# Fitting a nanobody to a DUF4177 protein

How can one binder satisfy a surface that is both greasy and charged? The site on our target, a DUF4177 domain-containing protein from Chloroflexota, mixes leucines and methionines with acidic and basic side chains across helices, strands and loops. Covering hydrophobic groups is generally favorable, but charges stripped of water need new partners.

Target sequence: MIDETRVIPAKEIIEDPEAVRGFQRAYIMIIEADSVYRFKQLLEAMDIMALQGWELVQMDIETSYGLTLWKNPYFKTKSVGI

Starting nanobody: QVQLQESGGGLVQAGGSLRLSCKASGITLSNFPVTWYRQAPGKERELVALILRAGLIVTVDSVKGRFTISRDNVQNTVYLEMNNLKPEDTAVYYCNASDIRSGLDYWGQGTQVTVSS

The predicted pose of the binder on its target:
Amino acid sequence: MIDETRVIPAKEIIEDPEAVRGFQRAYIMIIEADSVYRFKQLLEAMDIMALQGWELVQMDIETSYGLTLWKNPYFKTKSVGI
Amino acid sequence: QVQLQESGGGLVQAGGSLRLSCKASGITLSNFPVTWYRQAPGKERELVALILRAGLIVTVDSVKGRFTISRDNVQNTVYLEMNNLKPEDTAVYYCNASDIRSGLDYWGQGTQVTVSS
């Protein structure tokens, strides 16, 4: 289970840019696949994430998809041990 | 009228350097994500580097450490500094400023870079 990382299509970020402010996660992965205008949605979503203070950790651009991994530097890590 | 104009291409020996410029008129480049693409003969156009409105810079792995993108807001220009050039970097280089939410999509005409061995 990947409770700390959620995979979100870039178009969902574009359609609701403010939703990322409410994400209670240390990591989010944003992807774009099978788009006629490859990576333009990903670029817009990346700008949204960066403007809201998320840090880009990794970017992979392949022929058929693009993905980015984002870290929220202000998210409190849940202490789950004791 | 909106124009993007690439310049700075040319013929250079392997190991050499070039600086490409993408100068805009009719728009303010800092309001757009700006990307450099390249296209070699017979190949698909591929992304090389980008600079976001927020100032985040990304370069693809094949040019990481050799190419640097930057933006000069006073000159309304985005640059691609290319160092340690290799024959496989030979291509037409294009800059793009686009905003998917407004539907704006601006391209330059391209500048040829040729790297000889």
């Amino acid at each position: 289970m990947i409770d700390e990382t959620r995979v979100i299509p870039a178009k969902e970020i574009i359609e609701d840019p403010e939703a990322v402010r409410g994400f209670q996660r240390a990591y989010i992965m944003i992807i774009e696949a099978d788009s006629v205008y490859r990576f333009k949605q990903l670029l817009e979503a990346m700008d949204i994430m960066a403007l809201q203070g998320w840090e880009l950790v990794q970017m992979d651009i392949e022929t058929s998809y693009g993905l980015t991994l984002w870290k929220n530097p202000y998210f409190k890590t849940k202490s789950v041990g004791i | 009228q909106v124009q993007l104009q690439e310049s700075g291409g040319g013929l250079v020996q392997a190991g050499g350097s070039l600086r490409l410029s993408c100068k805009a008129s009719g728009i303010t480049l800092s309001n757009f994500p700006v990307t450099w693409y390249r296209q070699a003969p017979g190949k698909e156009r591929e992304l090389v580097a980008l600079i976001l409105r927020a100032g985040l810079i990304v370069t693809v792995d094949s040019v990481k450490g050799r190419f640097t993108i930057s933006r000069d807001n006073v000159q309304n220009t985005v640059y691609l500094e290319m160092n340690n050039l290799k024959p496989e970097d030979t291509a037409v280089y294009y800059c793009n400023a686009s905003d998917i939410r407004s539907g704006l999509d601006y391209w330059g005409q391209g500048t040829q870079v040729t790297v000889s061995s």

Numbering is sequential along each chain, without an antibody scheme. Every structure and effect here comes from computational prediction, and binding has not been measured.

The nanobody's CDR2 loop starts against the target's L43–L51 helical stretch and strand residues L56, M59 and W70, while CDR3 lies near target K40 and E44. Each mutant is made from the running best and compared with it, and its changes carry forward only if it takes over that role.

## 1. R53N

What happens when a CDR2 arginine becomes a shorter, neutral asparagine?

Result: R53N is expected to reduce affinity. Binder R53 forms salt bridges with target E44 and D47, plus a backbone hydrogen bond to D47. Losing that charge pairing may matter here, though the mutant's placement is too uncertain to tell.

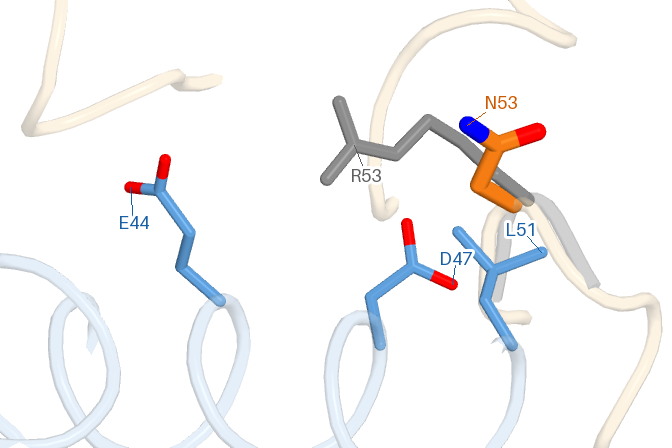
R53N near target E44, D47 and L51, with old side chains gray, new ones orange and target residues blue in all close-ups. Here and below, any dashes link polar atoms that lie close in one sampled model; the text follows the consensus of the predictions, so the two can differ.

## 2. L56I

Can isoleucine stand in for its isomer in CDR2?

Result: The predicted effect is negative. Binder L56 rests against the target's own L56 and W70, whereas the mutant cannot be placed reliably. Isoleucine is similarly hydrophobic but branches nearer the backbone, suggesting that shape matters.

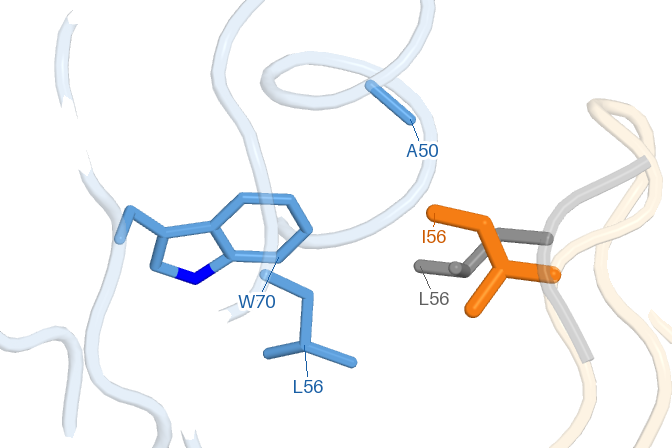
L56I near target A50, L56 and W70.

## 3. L50I/L52S/L56S/D99Q

How does replacing three CDR2 leucines and a CDR3 aspartate play out?

Result: Affinity is expected to fall, and no dependable complex emerges. Binder L50 covers target L43 and M59, and binder L52 covers M46 and D47. The serines probably sacrifice too much hydrophobic surface, masking any benefit from removing binder D99's charge near target E44, but no change is isolated.

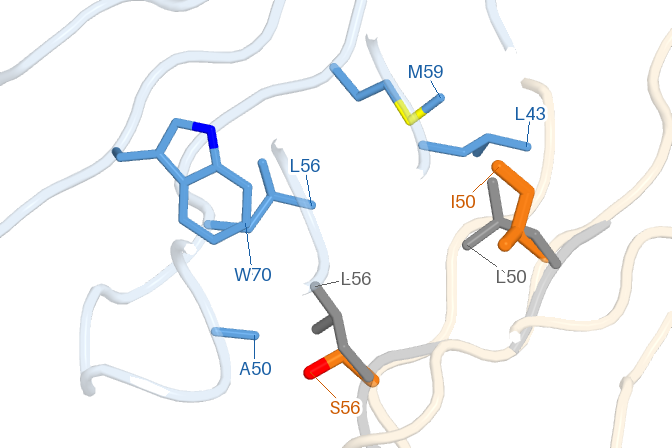
L50I and L56S, overlaid on the earlier pose, with target L43, A50, L56, M59 and W70.

## 4. R101M

What if this CDR3 arginine stays long but loses its charge?

Result: The predicted effect is neutral. Arginine touches target I14 and E44, and methionine keeps only I14. Binder Y37 gains a hydrogen bond to the backbone of target R38, which may offset the loss.

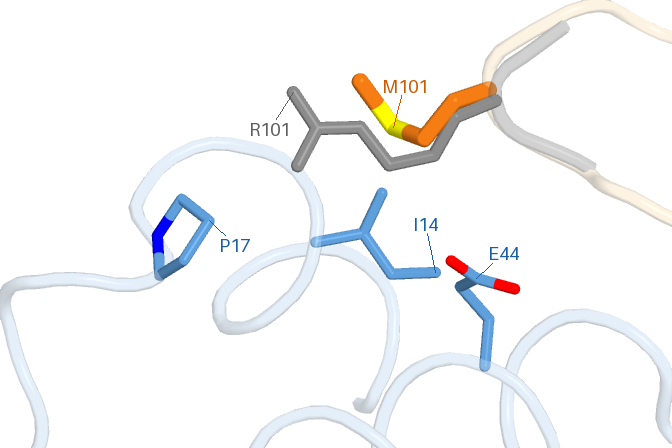
R101M near target I14, P17 and E44.

## 5. I100Y

How does an aromatic ring fare next door?

Result: I100Y is expected to enhance affinity and becomes the running best. Tyrosine keeps isoleucine's contacts with target K40, Q41 and E44, reaches I14 and hydrogen-bonds to Q41. A broad ring with a polar tip plausibly suits this mixed surface.

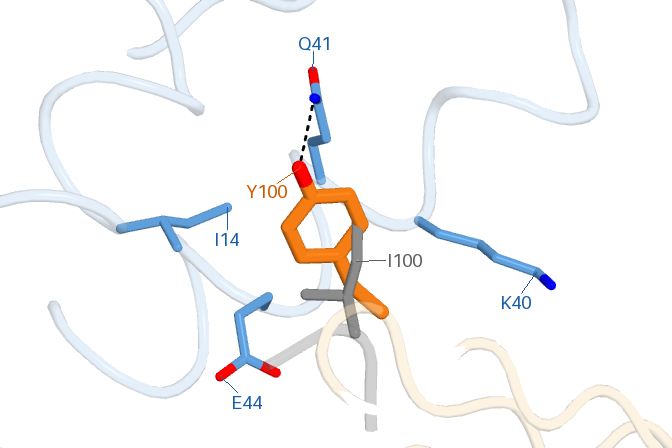
I100Y near target I14, K40, Q41 and E44.

## 6. R101W

What about a second aromatic in the same loop?

Result: Predicted affinity is essentially unchanged. Binder R101 now has a salt bridge with target E44 and a hydrogen bond to the I14 backbone. Tryptophan touches both residues and hydrogen-bonds to E44. Elsewhere, binder Y100 loses its bond to target Q41, and binder D105 its salt bridge with target K40.

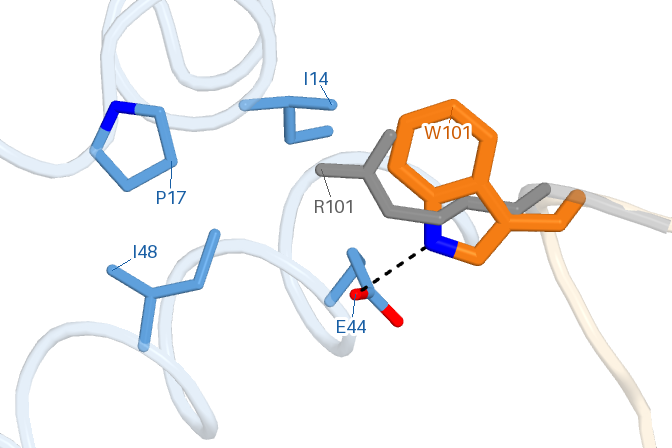
R101W near target I14, P17, E44 and I48.

## 7. R101V

And a small, branched residue instead?

Result: The predicted effect is neutral. Valine gives up arginine's bonds and merely grazes target E44. With such different side chains scoring alike, binder position 101 appears to contribute little overall.

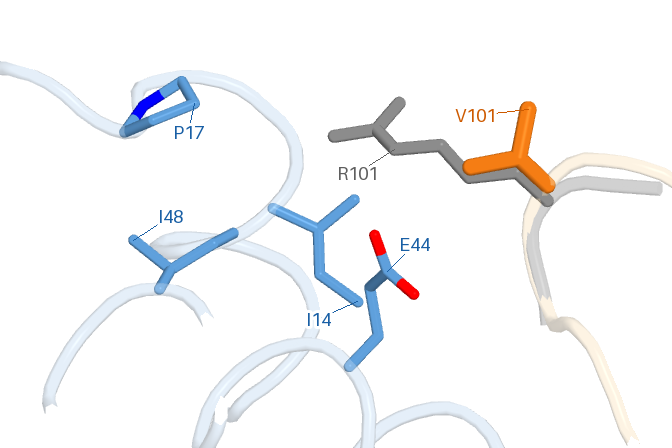
R101V near target I14, P17, E44 and I48.

## 8. D105R

What does reversing a CDR3 charge do?

Result: D105R is expected to reduce affinity sharply. The aspartate pairs with target K40, while the mutant has no credible docked position. Arginine probably turns that attraction into repulsion.

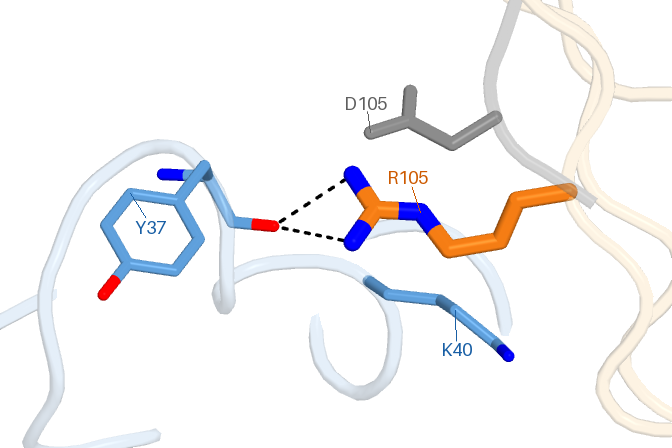
D105R near target Y37 and K40.

## 9. V58A

What follows from trimming a CDR2 valine?

Result: The predicted effect is positive, making this the running best. Alanine still touches target M59, and binder T35, L47 and L50 gain contacts with target L43, I61 and M46, respectively. Although binder R101 loses its bond to target I14, the smaller side chain may let the surfaces settle closer.

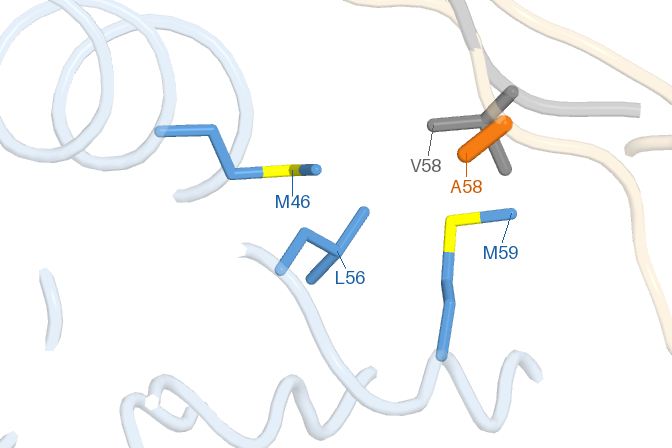
V58A near target M46, L56 and M59.

## 10. L56E

How does an acid fare at binder position 56?

Result: Expected affinity drops. Leucine now nestles among target A50, L56 and W70, while glutamate only skims the first two. A carboxylate presumably suits this greasy patch poorly, and binder R101 regaining its bond to target I14 does not compensate.

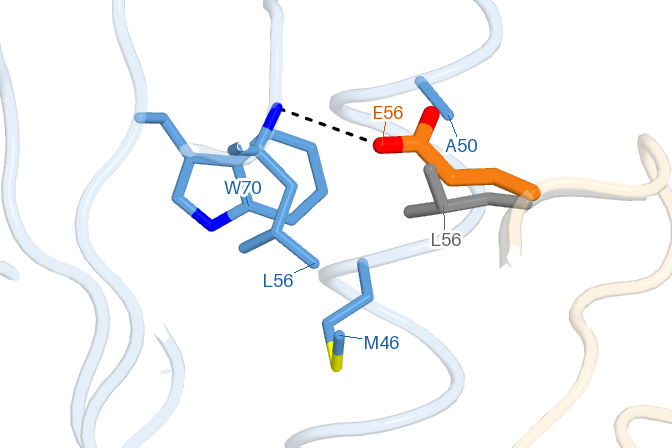
L56E near target M46, A50, L56 and W70.

## 11. R53S

Can serine take the place of the CDR2 arginine?

Result: R53S is expected to reduce affinity. The backbone hydrogen bond to target D47 survives, but the salt bridges with E44 and D47 vanish. As with asparagine, a small polar group alone seems to offer nothing in exchange.

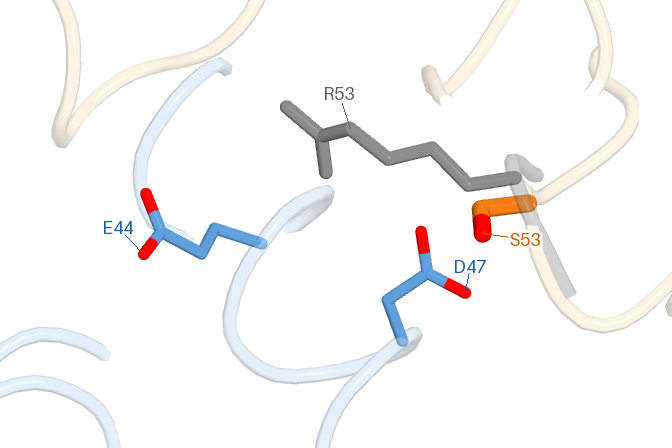
R53S near target E44 and D47.

## 12. L56W

What about a larger hydrophobic residue at binder position 56?

Result: The predicted effect is strongly negative. Tryptophan keeps contact with target L56 and picks up E55, but leaves A50 and W70. The ring seems too bulky to sit where leucine does.

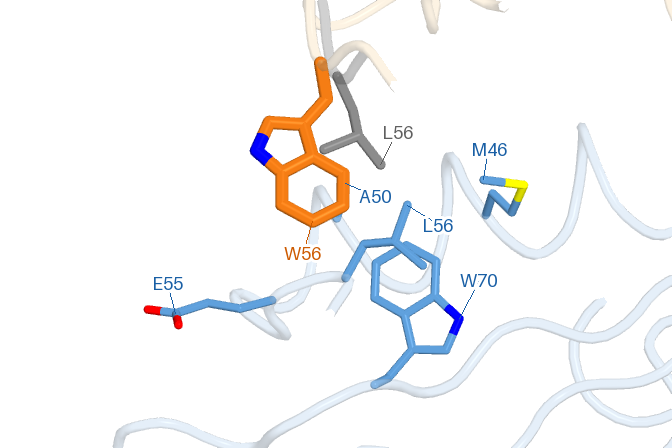
L56W near target M46, A50, E55, L56 and W70.

## 13. R53I/A54T/D99N/S102G

What happens when CDR2 and CDR3 each lose a charge, alongside two smaller changes?

Result: This mutant is expected to enhance affinity and becomes the running best. Binder I53 loses the salt bridges but keeps its backbone bond to target D47. Binder T54 retains alanine's backbone bond to D47 and contact with L51, adding a side-chain bond to D47 and contact with A50.

Binder N99 removes a like charge near target E44 and makes a backbone bond to K40, which binder G102 brushes. The pose shifts: binder S98 bonds to target K40 and binder Y100 to the L43 backbone, while binder P33, T35 and L47 lose contacts. No single change can take the credit, but R53 is evidently dispensable in this combination.

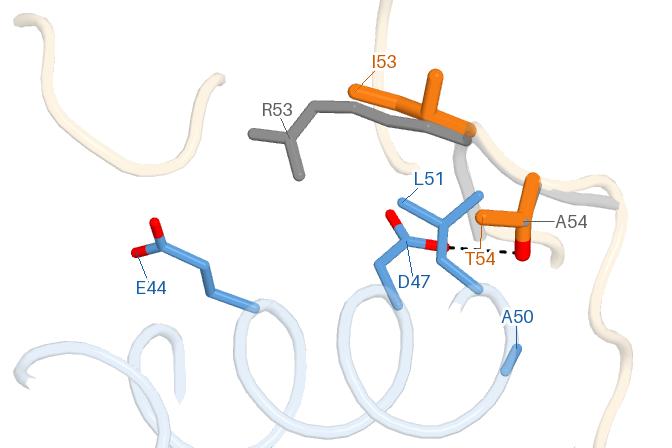
A54T and R53I near target E44, D47, A50 and L51.

## 14. L52W/I53Y/L56F/T59F

How does a CDR2 rich in aromatics behave?

Result: Predicted affinity falls steeply. Binder W52 leaves target L43 and D47 for A50 and L56, and binder F56 slides from M46 toward strand residues V57 to M59. Binder Y53 and F59 make only glancing contact. In this shifted pose, binder positions 53 and 54 lose their bonds to target D47, suggesting that the combined bulk dislodges the loop.

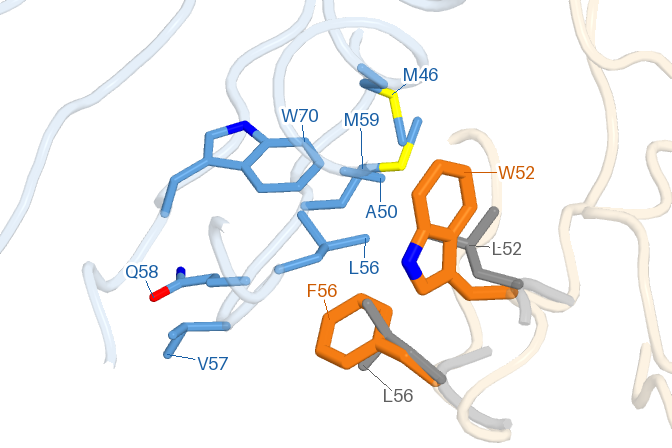
L52W and L56F, with the old binder overlaid on the new pose, near target M46, A50, L56, V57, Q58, M59 and W70.

## 15. L52I/I53V/I57A/Y100D

What if three aliphatic changes in CDR2 accompany a new acid in CDR3?

Result: The predicted effect is strongly negative, and the binding mode is unresolved. Binder Y100 now lies against target L43, E44 and D47, bonding to D47 and the L43 backbone. Aspartate would shrink that contact and face like charges. It is a plausible culprit, although the CDR2 changes may contribute.

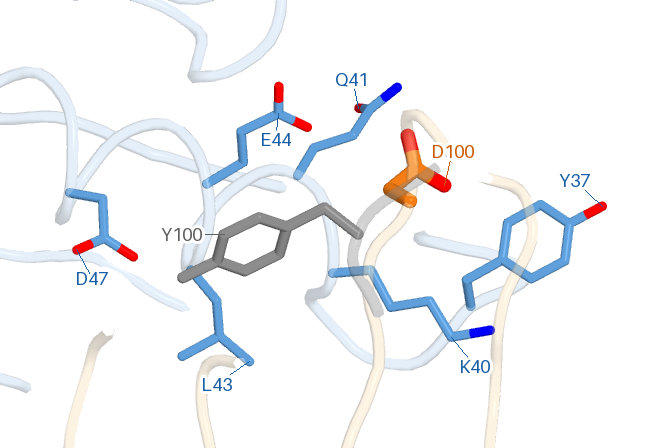
Y100D near target Y37, K40, Q41, L43, E44 and D47.

## 16. N96K

How is a lysine received at the base of CDR3?

Result: N96K is expected to reduce affinity. Asparagine lightly touches target R38, whereas lysine finds no lasting partner. Binder W107 loses contact with R38, and binder D105 replaces S98 as a partner of target K40. Positive charge near these basic residues may unsettle the region.

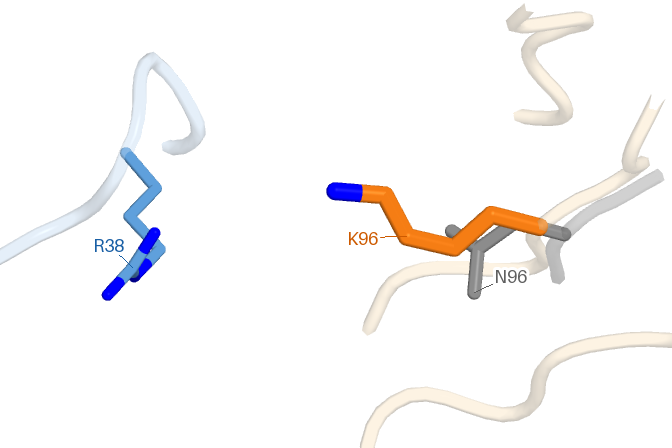
N96K near target R38.

## 17. T54K/L56H/T59I/N99D

What comes of three CDR2 changes with aspartate restored at position 99?

Result: A large loss of affinity is predicted, with no trustworthy complex. Lysine removes binder T54's hydroxyl from target D47, histidine brings polarity to target M46 and L56, and aspartate may revive repulsion with target E44. Any of these could contribute; binder T59 only grazes the target to begin with.

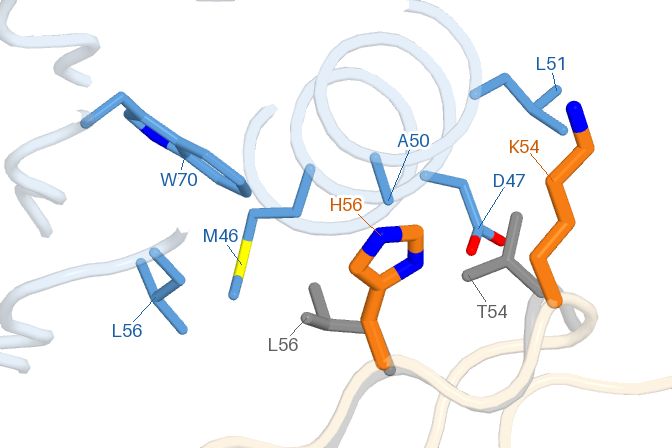
T54K and L56H, overlaid on the earlier pose, with target M46, D47, A50, L51, L56 and W70.

## What the predictions favor

The best design overall is mutant 13, carrying R53I/A54T/V58A/D99N/I100Y/S102G. It is predicted to bind far better than the start, through a confidently modelled interface.

Final nanobody: QVQLQESGGGLVQAGGSLRLSCKASGITLSNFPVTWYRQAPGKERELVALILITGLIATVDSVKGRFTISRDNVQNTVYLEMNNLKPEDTAVYYCNASNYRGGLDYWGQGTQVTVSS

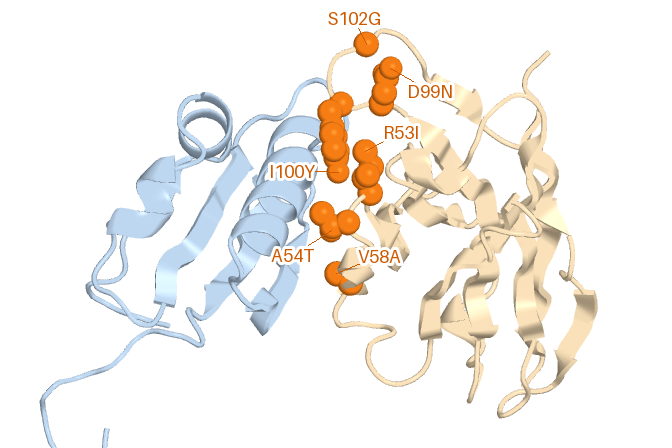
The final complex, with the target pale blue, the binder pale orange and side chains that differ from the start as orange spheres.

Over target L43, M46, L56 and M59, the predictions favor moderate hydrophobic side chains: leucines at binder positions 50, 52 and 56, with a small alanine at 58. Target D47 is the polar hub, bonded by the binder backbone at 53 and 54 and by binder T54 and Y100. Target K40 takes neutral partners in binder S98 and N99, while target R38 pairs with acidic binder D105 and touches framework W107. Binder position 101 appears tolerant.

The predictions argue against replacing binder L56, crowding CDR2 with aromatics, swapping R53 alone for a small polar residue, or placing positive charge at binder positions 96 and 105. Acids at binder positions 99 and 100, near target E44, also look unfavorable, though that evidence comes only from combined changes.